# Designing an antibody Fv against an SCP2 domain

The target was an SCP2 domain-containing protein from unclassified Acidobacteriota.

Target sequence: MTTEILSEAWAQAWSEALNGSESYRTAAAGWEGAVAVAVRGEPARGIEARAVLLDLWHGACRAARVAGPGDLETARFILTADAATWVELLRGGLDPVPAVMSGRLELTKGSVMSLLPHVAAAKELVAVGRSLPATLPPGWPAP

Starting Fv, numbered sequentially along each chain: VH: EVQLQESGPSLVKPSQTLSLTCSVTGDPLHSVEQNWIRKFPGNKLEYMGYIRSNGHTYYSPSLKSRISITRDTSKNQHYLQLNSVTSEDTATYYCASYFAPGLELMHYWGQGTTLTVSS VL: DIVMTQSHKFMSTSVGHRVSITCKASQDIGKDLAWYQQKPGQSPKLLIYWASTRFTGVPDRFTGSGSGTDFTLTISNVQSEDLADYFCQQVYNDYYTFGGGTKLEIK

In silico complex, binder last:
């Protein structure tokens, strides 16, 4: 099923794929804390700001949804980027760790020090996201 | 090698604004996070806040009404401003950089600069 | 808000002895804890991160242990150059809260 990036259906598809991935379960066994992934709004391009929350815990995704304000308040980590960066991350042109180090993927909430032990989990999280059949929201740049 | 050095006044009067500069030399482009920490005369450390490579800032809740952290990337400098100081702001102020090139943790601290708030 | 407590402000020991410095978190922080050493006249230096991983160049006599809420820095075979202030820091969230510090004195 093809889903629009950052939609409710996309969040659910990602959650289901994570829970079916032994590679993710193994790599993320020590991960504790919900993660929100967010796109910056770009009014001139018609790009709406939006986020998805993933409730990640010990190799499982316990819930996933389009994030409301309460979700952003309770998330342990918030990763924010412009739409072009998200397209590059999800199509395999950019790895998540270099993206954070360069500032292209902004850690807008959370400790850098607590993320570093979990590089393998972060890479698997993105790899599973890349496996999802997905469409671009309106205004997003084509690859 | 990265080196950090704090500079600024050593004495400020109550109610004035404290302004400090952190100068970074070496390889500053690999820094993920530029931090300000202070040590009080009673030997207590307090984390004050950061600025990250993309300009995002965070301020400790106890300071957020009075603190500002900014940077000038062309000069490789980061600035701390603390408004409405009192004698309780007397401390040694440190800047520190965090980055993890190649997944190794690197942590650099400046030498510290002592600032006294006194009439 | 995560509060980090080091219950002993001062500790005294002798060269060759072993000392343990404790740090308690007000909530479960997993292993997201760092230890710093600050010798007189110097800036703080990272000793231990992720509760038990020694930073590059730190002698084997420094050992970090614990998880959750209770953490310990143990210095075996104490040397005279270990005279310093020792601080824990939670790195669980970006508040990066420090403990109150423990001054180690060498007789």
């Amino acid at each position: 099923m093809t889903t629009e990036i950052l939609s409710e259906a996309w969040a659910q598809a990602w959650s289901e794929a994570l829970n079916g991935s032994e590679s993710y379960r193994t790599a993320a066994a020590g991960w504790e804390g919900a993660v929100a992934v967010a796109v910056r709004g770009e009014p001139a391009r018609g790009i709406e700001a939006r986020a998805v929350l993933l409730d990640l815990w010990h190799g499982a995704c316990r819930a996933a949804r389009v994030a409301g304000p309460g979700d952003l308040e309770t998330a342990r980590f918030i990763l924010t980027a412009d739409a072009a960066t998200w397209v590059e991350l999800l199509r395999g042109g950019l790895d998540p760790v270099p993206a954070v180090m360069s500032g292209r993927l902004e850690l807008t909430k959370g400790s850098v020090m607590s993320l570093l032990p979990h590089v393998a989990a972060a890479k698997e999280l993105v790899a599973v996201g890349r496996s999802l059949p997905a469409t671009l929201p309106p205004g997003w740049p084509a690859p | 090698e990265v080196q950090l050095q704090e500079s600024g006044p050593s004495l400020v009067k109550p109610s004035q604004t404290l302004s400090l500069t952190c100068s970074v030399t070496g390889d500053p482009l690999h820094s993920v996070e530029q931090n300000w920490i202070r040590k009080f005369p009673g030997n207590k450390l307090e984390y004050m806040g950061y600025i990250r490579s993309n300009g995002h800032t965070y301020y400790s809740p106890s300071l957020k009404s009075r603190i500002s952290i900014t940077r000038d990337t062309s000069k490789n400098q980061h600035y701390l401003q603390l408004n409405s100081v009192t004698s309780e702001d007397t401390a040694t102020y440190y800047c520190a950089s965090y980055f993890a090139p190649g997944l190794e943790l690197m942590h650099y601290w400046g030498q510290g600069t002592t600032l006294t708030v006194s009439s | 808000d995560i509060v980090m407590t080091q219950s002993h402000k001062f500790m005294s020991t002798s060269v060759g002895h072993r000392v343990s410095i404790t740090c308690k978190a007000s909530q479960d922080i997993g292993k997201d804890l760092a230890w710093y050493q600050q010798k007189p006249g110097q800036s703080p230096k990272l000793l231990i991160y992720w509760a038990s991983t020694r930073f590059t160049g730190v002698p084997d006599r420094f050992t970090g242990s614990g998880s959750g809420t209770d953490f310990t820095l143990t210095i075996s075979n104490v040397q005279s150059e270990d005279l310093a202030d020792y601080f824990c820091q939670q790195v669980y969230n970006d508040y990066y809260t420090f403990g109150g510090g423990t001054k180690l004195e060498i007789k």

All structures and binding effects here were computed, and none came from measurements.

## CDR-L3 and the helical face

After light Y92H, the binder was predicted to bind more loosely. The CDR-L3 tyrosine had rested against target R76 and made a backbone hydrogen bond to it. Histidine kept the contact but lost the bond, and heavy H56 also let go of target T108. The smaller ring may have seated the loop less well, so the starting design remained the baseline.

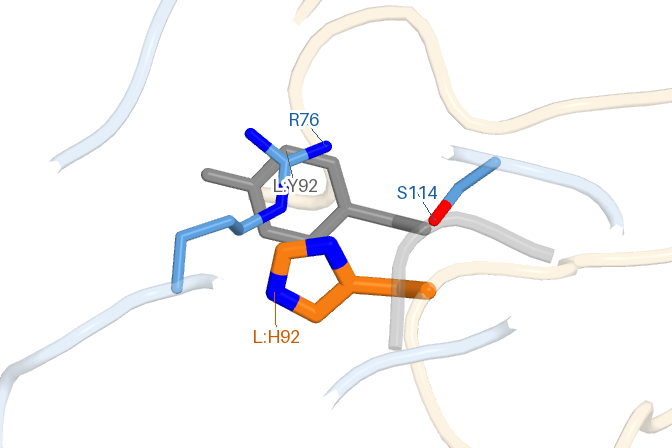
Light Y92H beside target R76 and S114, with the old side chain gray, the new one orange and target residues blue. Only one of the repeated predictions is pictured each time, with dashes for its possible hydrogen bonds; a bond that most other predictions lack is treated as absent in the text.

The modelled outcome of heavy V32D/L103N/L105I with light Y49N was a less stable complex. Heavy V32 in CDR-H1 had touched target V112, and heavy L103 in CDR-H3 had touched target V119; their polar replacements lost those contacts. Heavy position 105 traded target M113 for L116, while light framework position 49 still only grazed target M113. Polar groups probably suited this greasy surface poorly, though no replacement was tested alone.

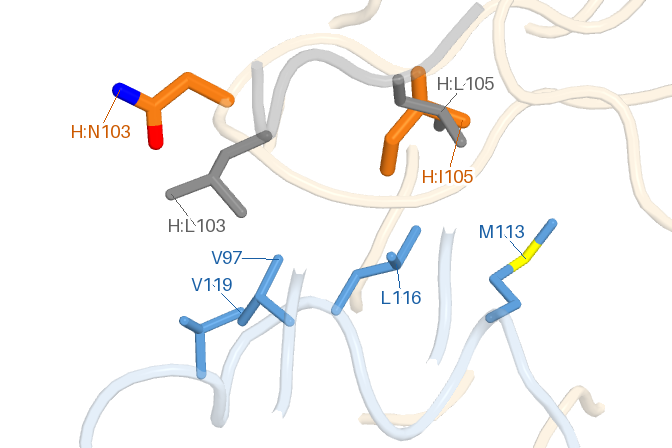
Heavy L105I/L103N with target V97, M113, L116 and V119.

## CDR-H2 and the target's strand

Predicted binding after heavy R52N with light W50G was on par with the baseline, which stayed in place. In CDR-H2, asparagine kept arginine's hydrogen bond to the backbone of target L107 but not to G110. In CDR-L2, glycine gave up tryptophan's bond to the target M113 backbone and most of its contact with L116 and P117. The binder shifted, and new hydrogen bonds from heavy E33 to target S111 and V112 may have compensated.

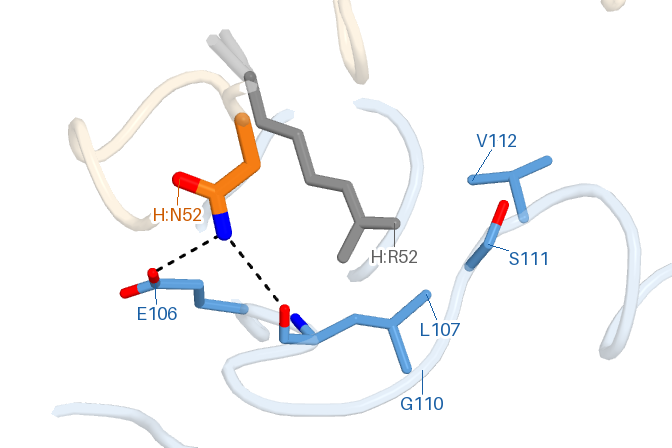
Heavy R52N with target E106, L107 and G110 to V112.

Incorporating heavy R52N/N54R/F99T/A100Y boosted predicted affinity, and this mutant became the baseline. Heavy N52 now hydrogen-bonded to target E106. Heavy R54 turned the old asparagine's hydrogen bond with that glutamate into a salt bridge, despite lying near the positive target R40.

In CDR-H3, heavy A100 had only brushed the target, whereas tyrosine settled against its M101, V112 and L116. Heavy position 99 made no lasting contact either way. Charge pairing and better hydrophobic filling were both plausible contributors, but their shares could not be separated.

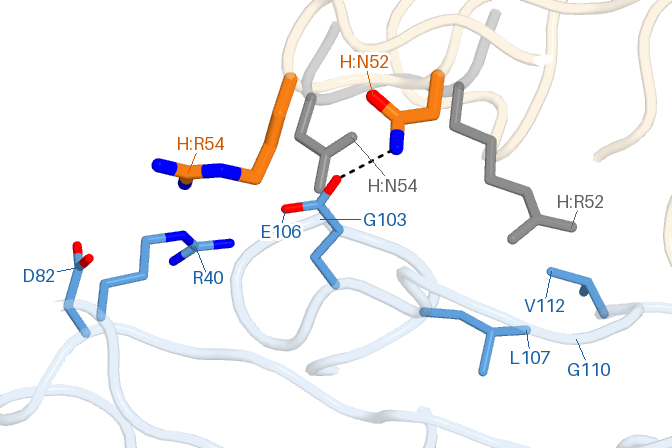
Heavy N54R/R52N among target residues including R40, E106, L107 and G110.

After heavy H56N, binding was expected to be looser. Asparagine preserved this CDR-H2 position's hydrogen bond to target E106 but lost the ring's close fit against it, and heavy L103 slipped off target V97. In this setting, the hydrogen bond alone was apparently not enough.

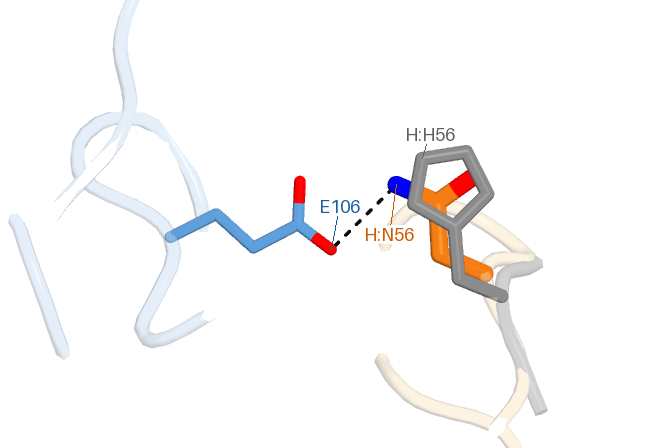
Heavy H56N next to target E106.

## Across the heavy-chain loops

Heavy L103M left the computed stability of the complex about unchanged, and leucine was retained. Both side chains lay against target V97 and V119, suggesting that either flexible hydrophobic residue could serve this helical patch.

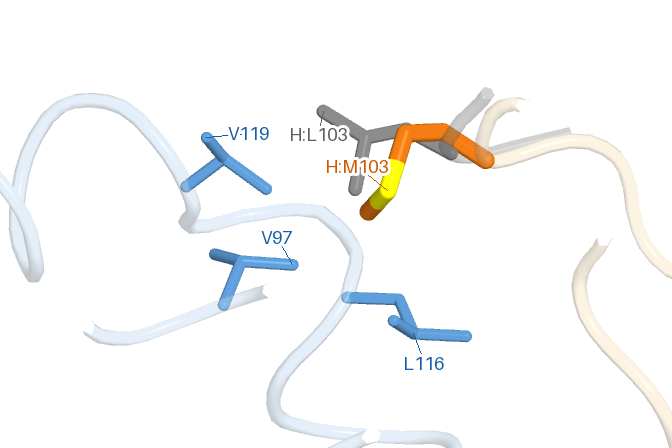
Heavy L103M with target V97, L116 and V119.

Predicted binding after heavy S53L with light Y92N was far worse than the baseline's. In CDR-H2, leucine pressed against target M101, S102 and G103, where serine had only skimmed G103. Meanwhile, the light-chain asparagine lost most of tyrosine's contact with target R76. Crowding at the first site or lost aromatic surface at the second could have been responsible.

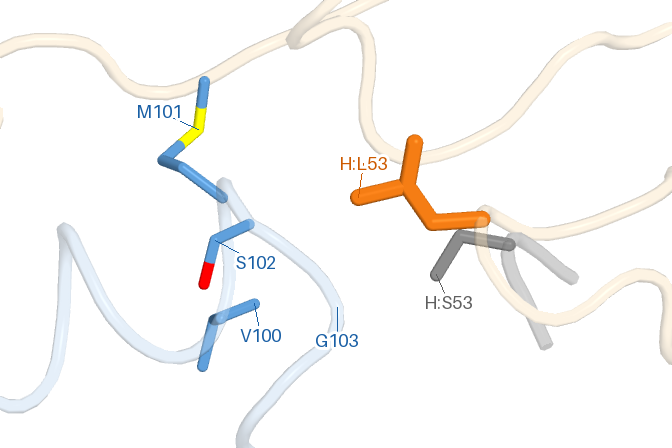
Heavy S53L alongside target V100 to G103.

Incorporating heavy N52D/R54G sharply reduced predicted affinity. The mutant could not be placed reliably on the target, so its contacts were unknown. Both original residues had engaged target E106, and removing a positive partner while adding a negative neighbour probably made that glutamate hard to accommodate.

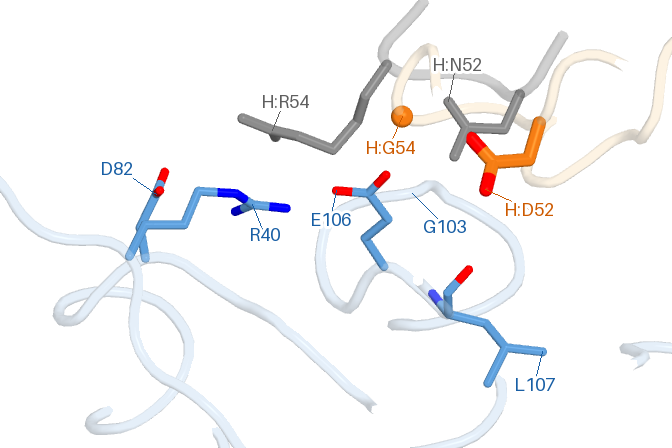
Heavy R54G/N52D laid onto the baseline's pose, near target R40, D82 and E106.

After heavy R54M with light Y96F, the binder was predicted to bind far more loosely, with no dependable binding orientation. Methionine could not reproduce arginine's salt bridge to target E106. In CDR-L3, phenylalanine lacked the hydroxyl with which tyrosine could bond to target S111. Both replacements kept bulk while removing polar chemistry, and either might have caused the drop.

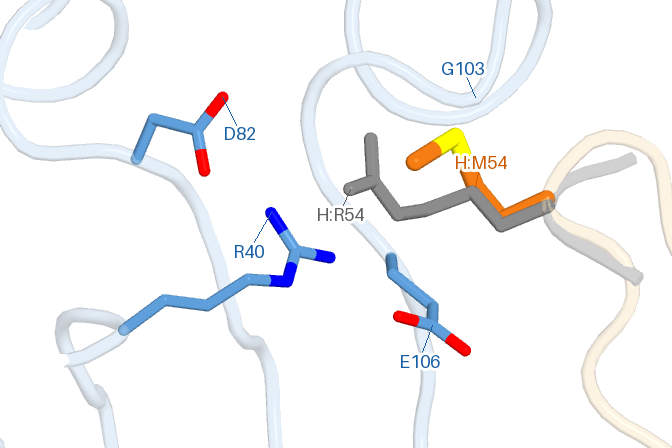
Heavy R54M laid onto the baseline's pose, with target R40, D82, G103 and E106.

## Around target G110 and E106

The modelled outcome of light D94N was a more stable complex, making it the new baseline. This CDR-L3 residue touched target G110 before and after. Elsewhere, heavy R54 reached target G103 and heavy Y98 reached V112, while heavy L103 left V97. The local contacts did not explain the gain, although a neutral amide may have cost less to shield from water than an unpaired charge.

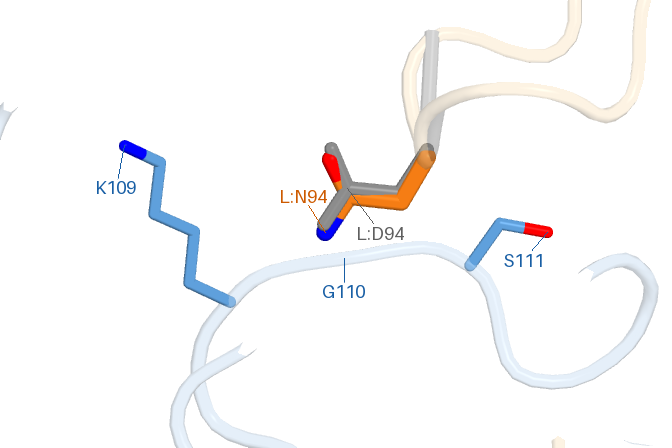
Light D94N beside target K109, G110 and S111.

Predicted binding after heavy H56N/L105T was better than the baseline's, and both replacements were carried forward. This time heavy N56 both bonded to target E106 and fitted closely against it, while threonine gave up most of leucine's contact with target M113.

CDR-H2 also found new partners. Heavy R54 moved its salt bridge from target E106 to D82, heavy Y58 bonded to E106, and heavy S53 bonded to the target M101 backbone. That network may explain the gain. Since H56N alone had hurt an earlier baseline, its effect seemed to depend on heavy T105, light N94 or both.

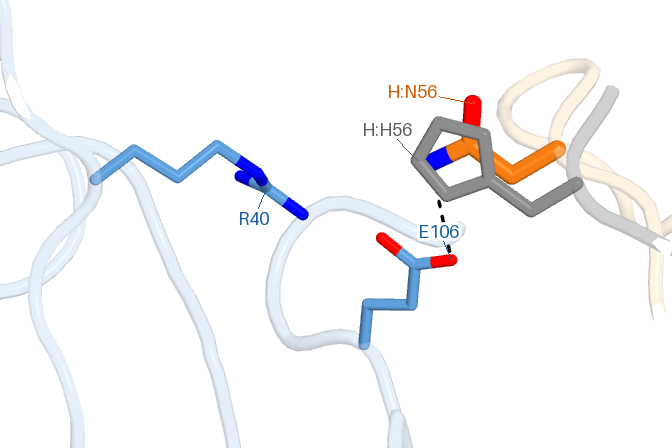
Heavy H56N with target R40 and E106.

## The light chain at target R76

Incorporating light G30Y/Y92H greatly reduced predicted affinity. The new CDR-L1 tyrosine reached target E32, W57 and R76, where glycine had made no lasting contact. Histidine, however, lost light Y92's backbone hydrogen bonds to target R76 and S114. That echoed the first mutant, though replacing a flexible glycine could have added its own penalty.

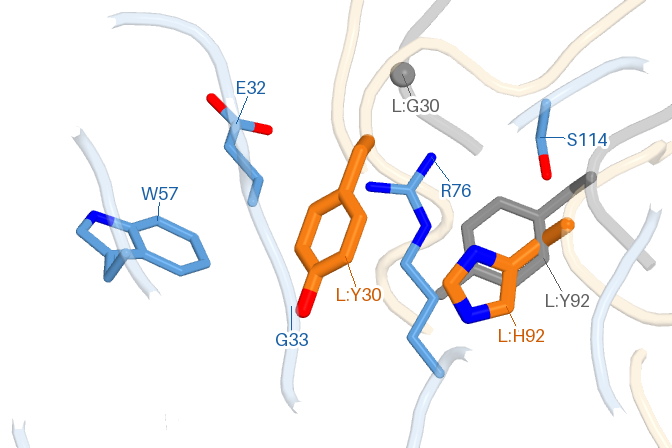
Light Y92H/G30Y with target E32, G33, W57, R76 and S114.

After light D32I, binding was expected to be far looser, and modelling yielded no convincing complex. This CDR-L1 aspartate had formed a salt bridge with target R76 and touched S114. Isoleucine could offer the arginine no countercharge, so this lone replacement pointed to the charge pair as a likely anchor.

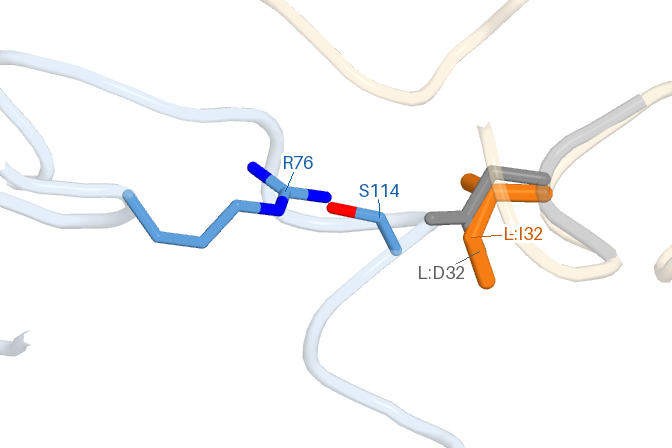
Light D32I laid onto the baseline's pose, beside target R76 and S114.

## CDR-H2 near target D82 and G103

The computed outcome of heavy R54L/N56D/Y58W with light W50R was a much less stable complex, with no reliable placement. The heavy-chain replacements removed the positive partner of target D82 and changed residues bonded to target E106, one into a like-charged aspartate. The light-chain arginine put a charge where tryptophan had covered target L116 and P117. Any of these could have contributed.

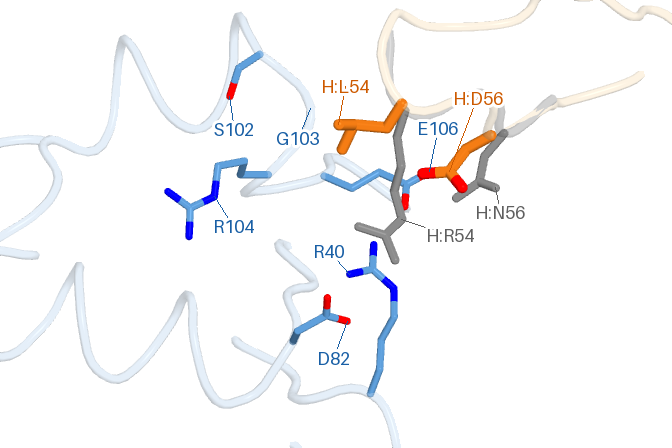
Heavy R54L/N56D laid onto the baseline's pose, near target R40, D82 and E106.

Predicted binding after heavy R54S was worse than the baseline's. Serine bonded to the target G103 backbone and touched E106, but the salt bridge to D82 disappeared, as did heavy Y58's hold on target E106 and T108. Arginine's reach and charge seemed worth its closeness to target R40.

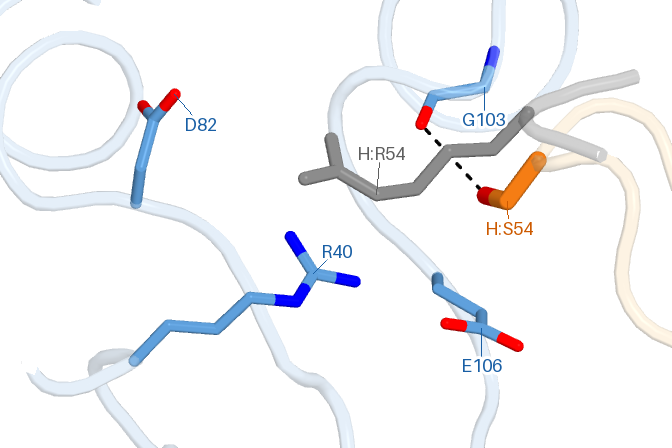
Heavy R54S with target R40, D82, G103 and E106.

Incorporating heavy S53R/Y58I/L103M with light Y92T cut predicted affinity severely and left the binding geometry unresolved. Heavy S53 had bonded to the backbone of target M101 through G103, where arginine may have been too large. The replacements also removed the tyrosines facing target E106 and R76. Heavy L103M, harmless alone earlier, seemed the least likely cause.

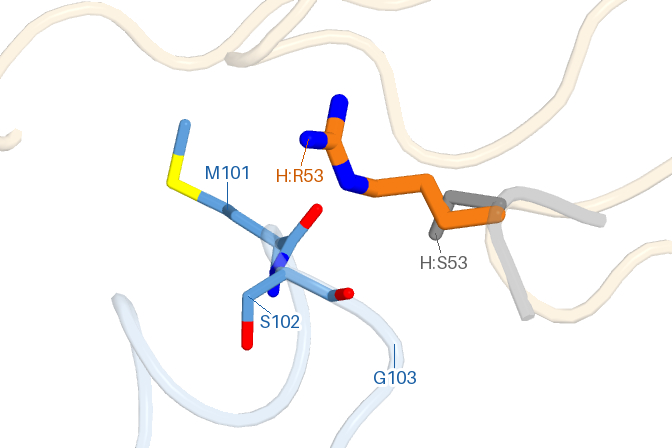
Heavy S53R with target M101, S102 and G103.

## What this target wants from a binder

The best design carried heavy R52N/N54R/H56N/F99T/A100Y/L105T and light D94N. It was predicted to bind far better than the start, with a confidently modelled interface.

Final Fv: VH: EVQLQESGPSLVKPSQTLSLTCSVTGDPLHSVEQNWIRKFPGNKLEYMGYINSRGNTYYSPSLKSRISITRDTSKNQHYLQLNSVTSEDTATYYCASYTYPGLETMHYWGQGTTLTVSS VL: DIVMTQSHKFMSTSVGHRVSITCKASQDIGKDLAWYQQKPGQSPKLLIYWASTRFTGVPDRFTGSGSGTDFTLTISNVQSEDLADYFCQQVYNNYYTFGGGTKLEIK

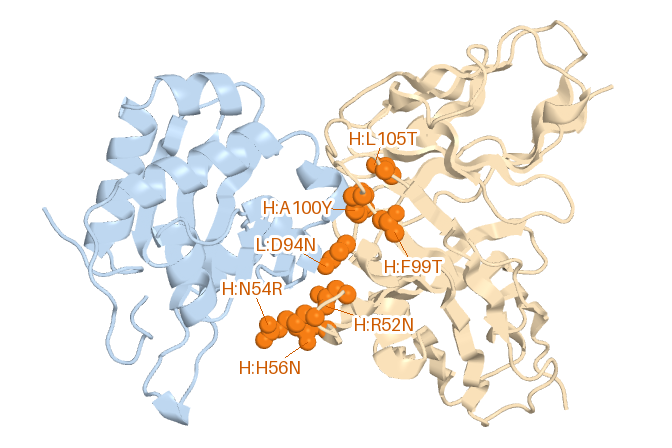
The whole final complex, with the target pale blue, the binder pale orange and side chains that differ from the start as orange spheres.

On the light chain, the predictions favored aspartate at 32 to pair with target R76, tyrosine at 92 beside it, and asparagine over aspartate at 94. Light W50 and Y96 contacted the target's S111 to P117 stretch, though neither was tested alone and W50 was dispensable in one shifted pose.

In CDR-H2, they favored neutral hydrogen-bond donors around target E106, supplied by heavy N52, N56 and Y58, with arginine at heavy 54 reaching an acidic partner. A small serine at heavy 53 suited the nearby target backbone. In CDR-H3, the best design placed heavy Y100 against target M101, V112 and L116, and leucine at heavy 103 against target V119, where methionine had done about as well.

The predictions argued against removing either salt bridge or replacing light Y92. More tentatively, since the evidence came from combined replacements, they disfavored acids near target E106, bulk at heavy 53 and polar residues at heavy 32 and 103.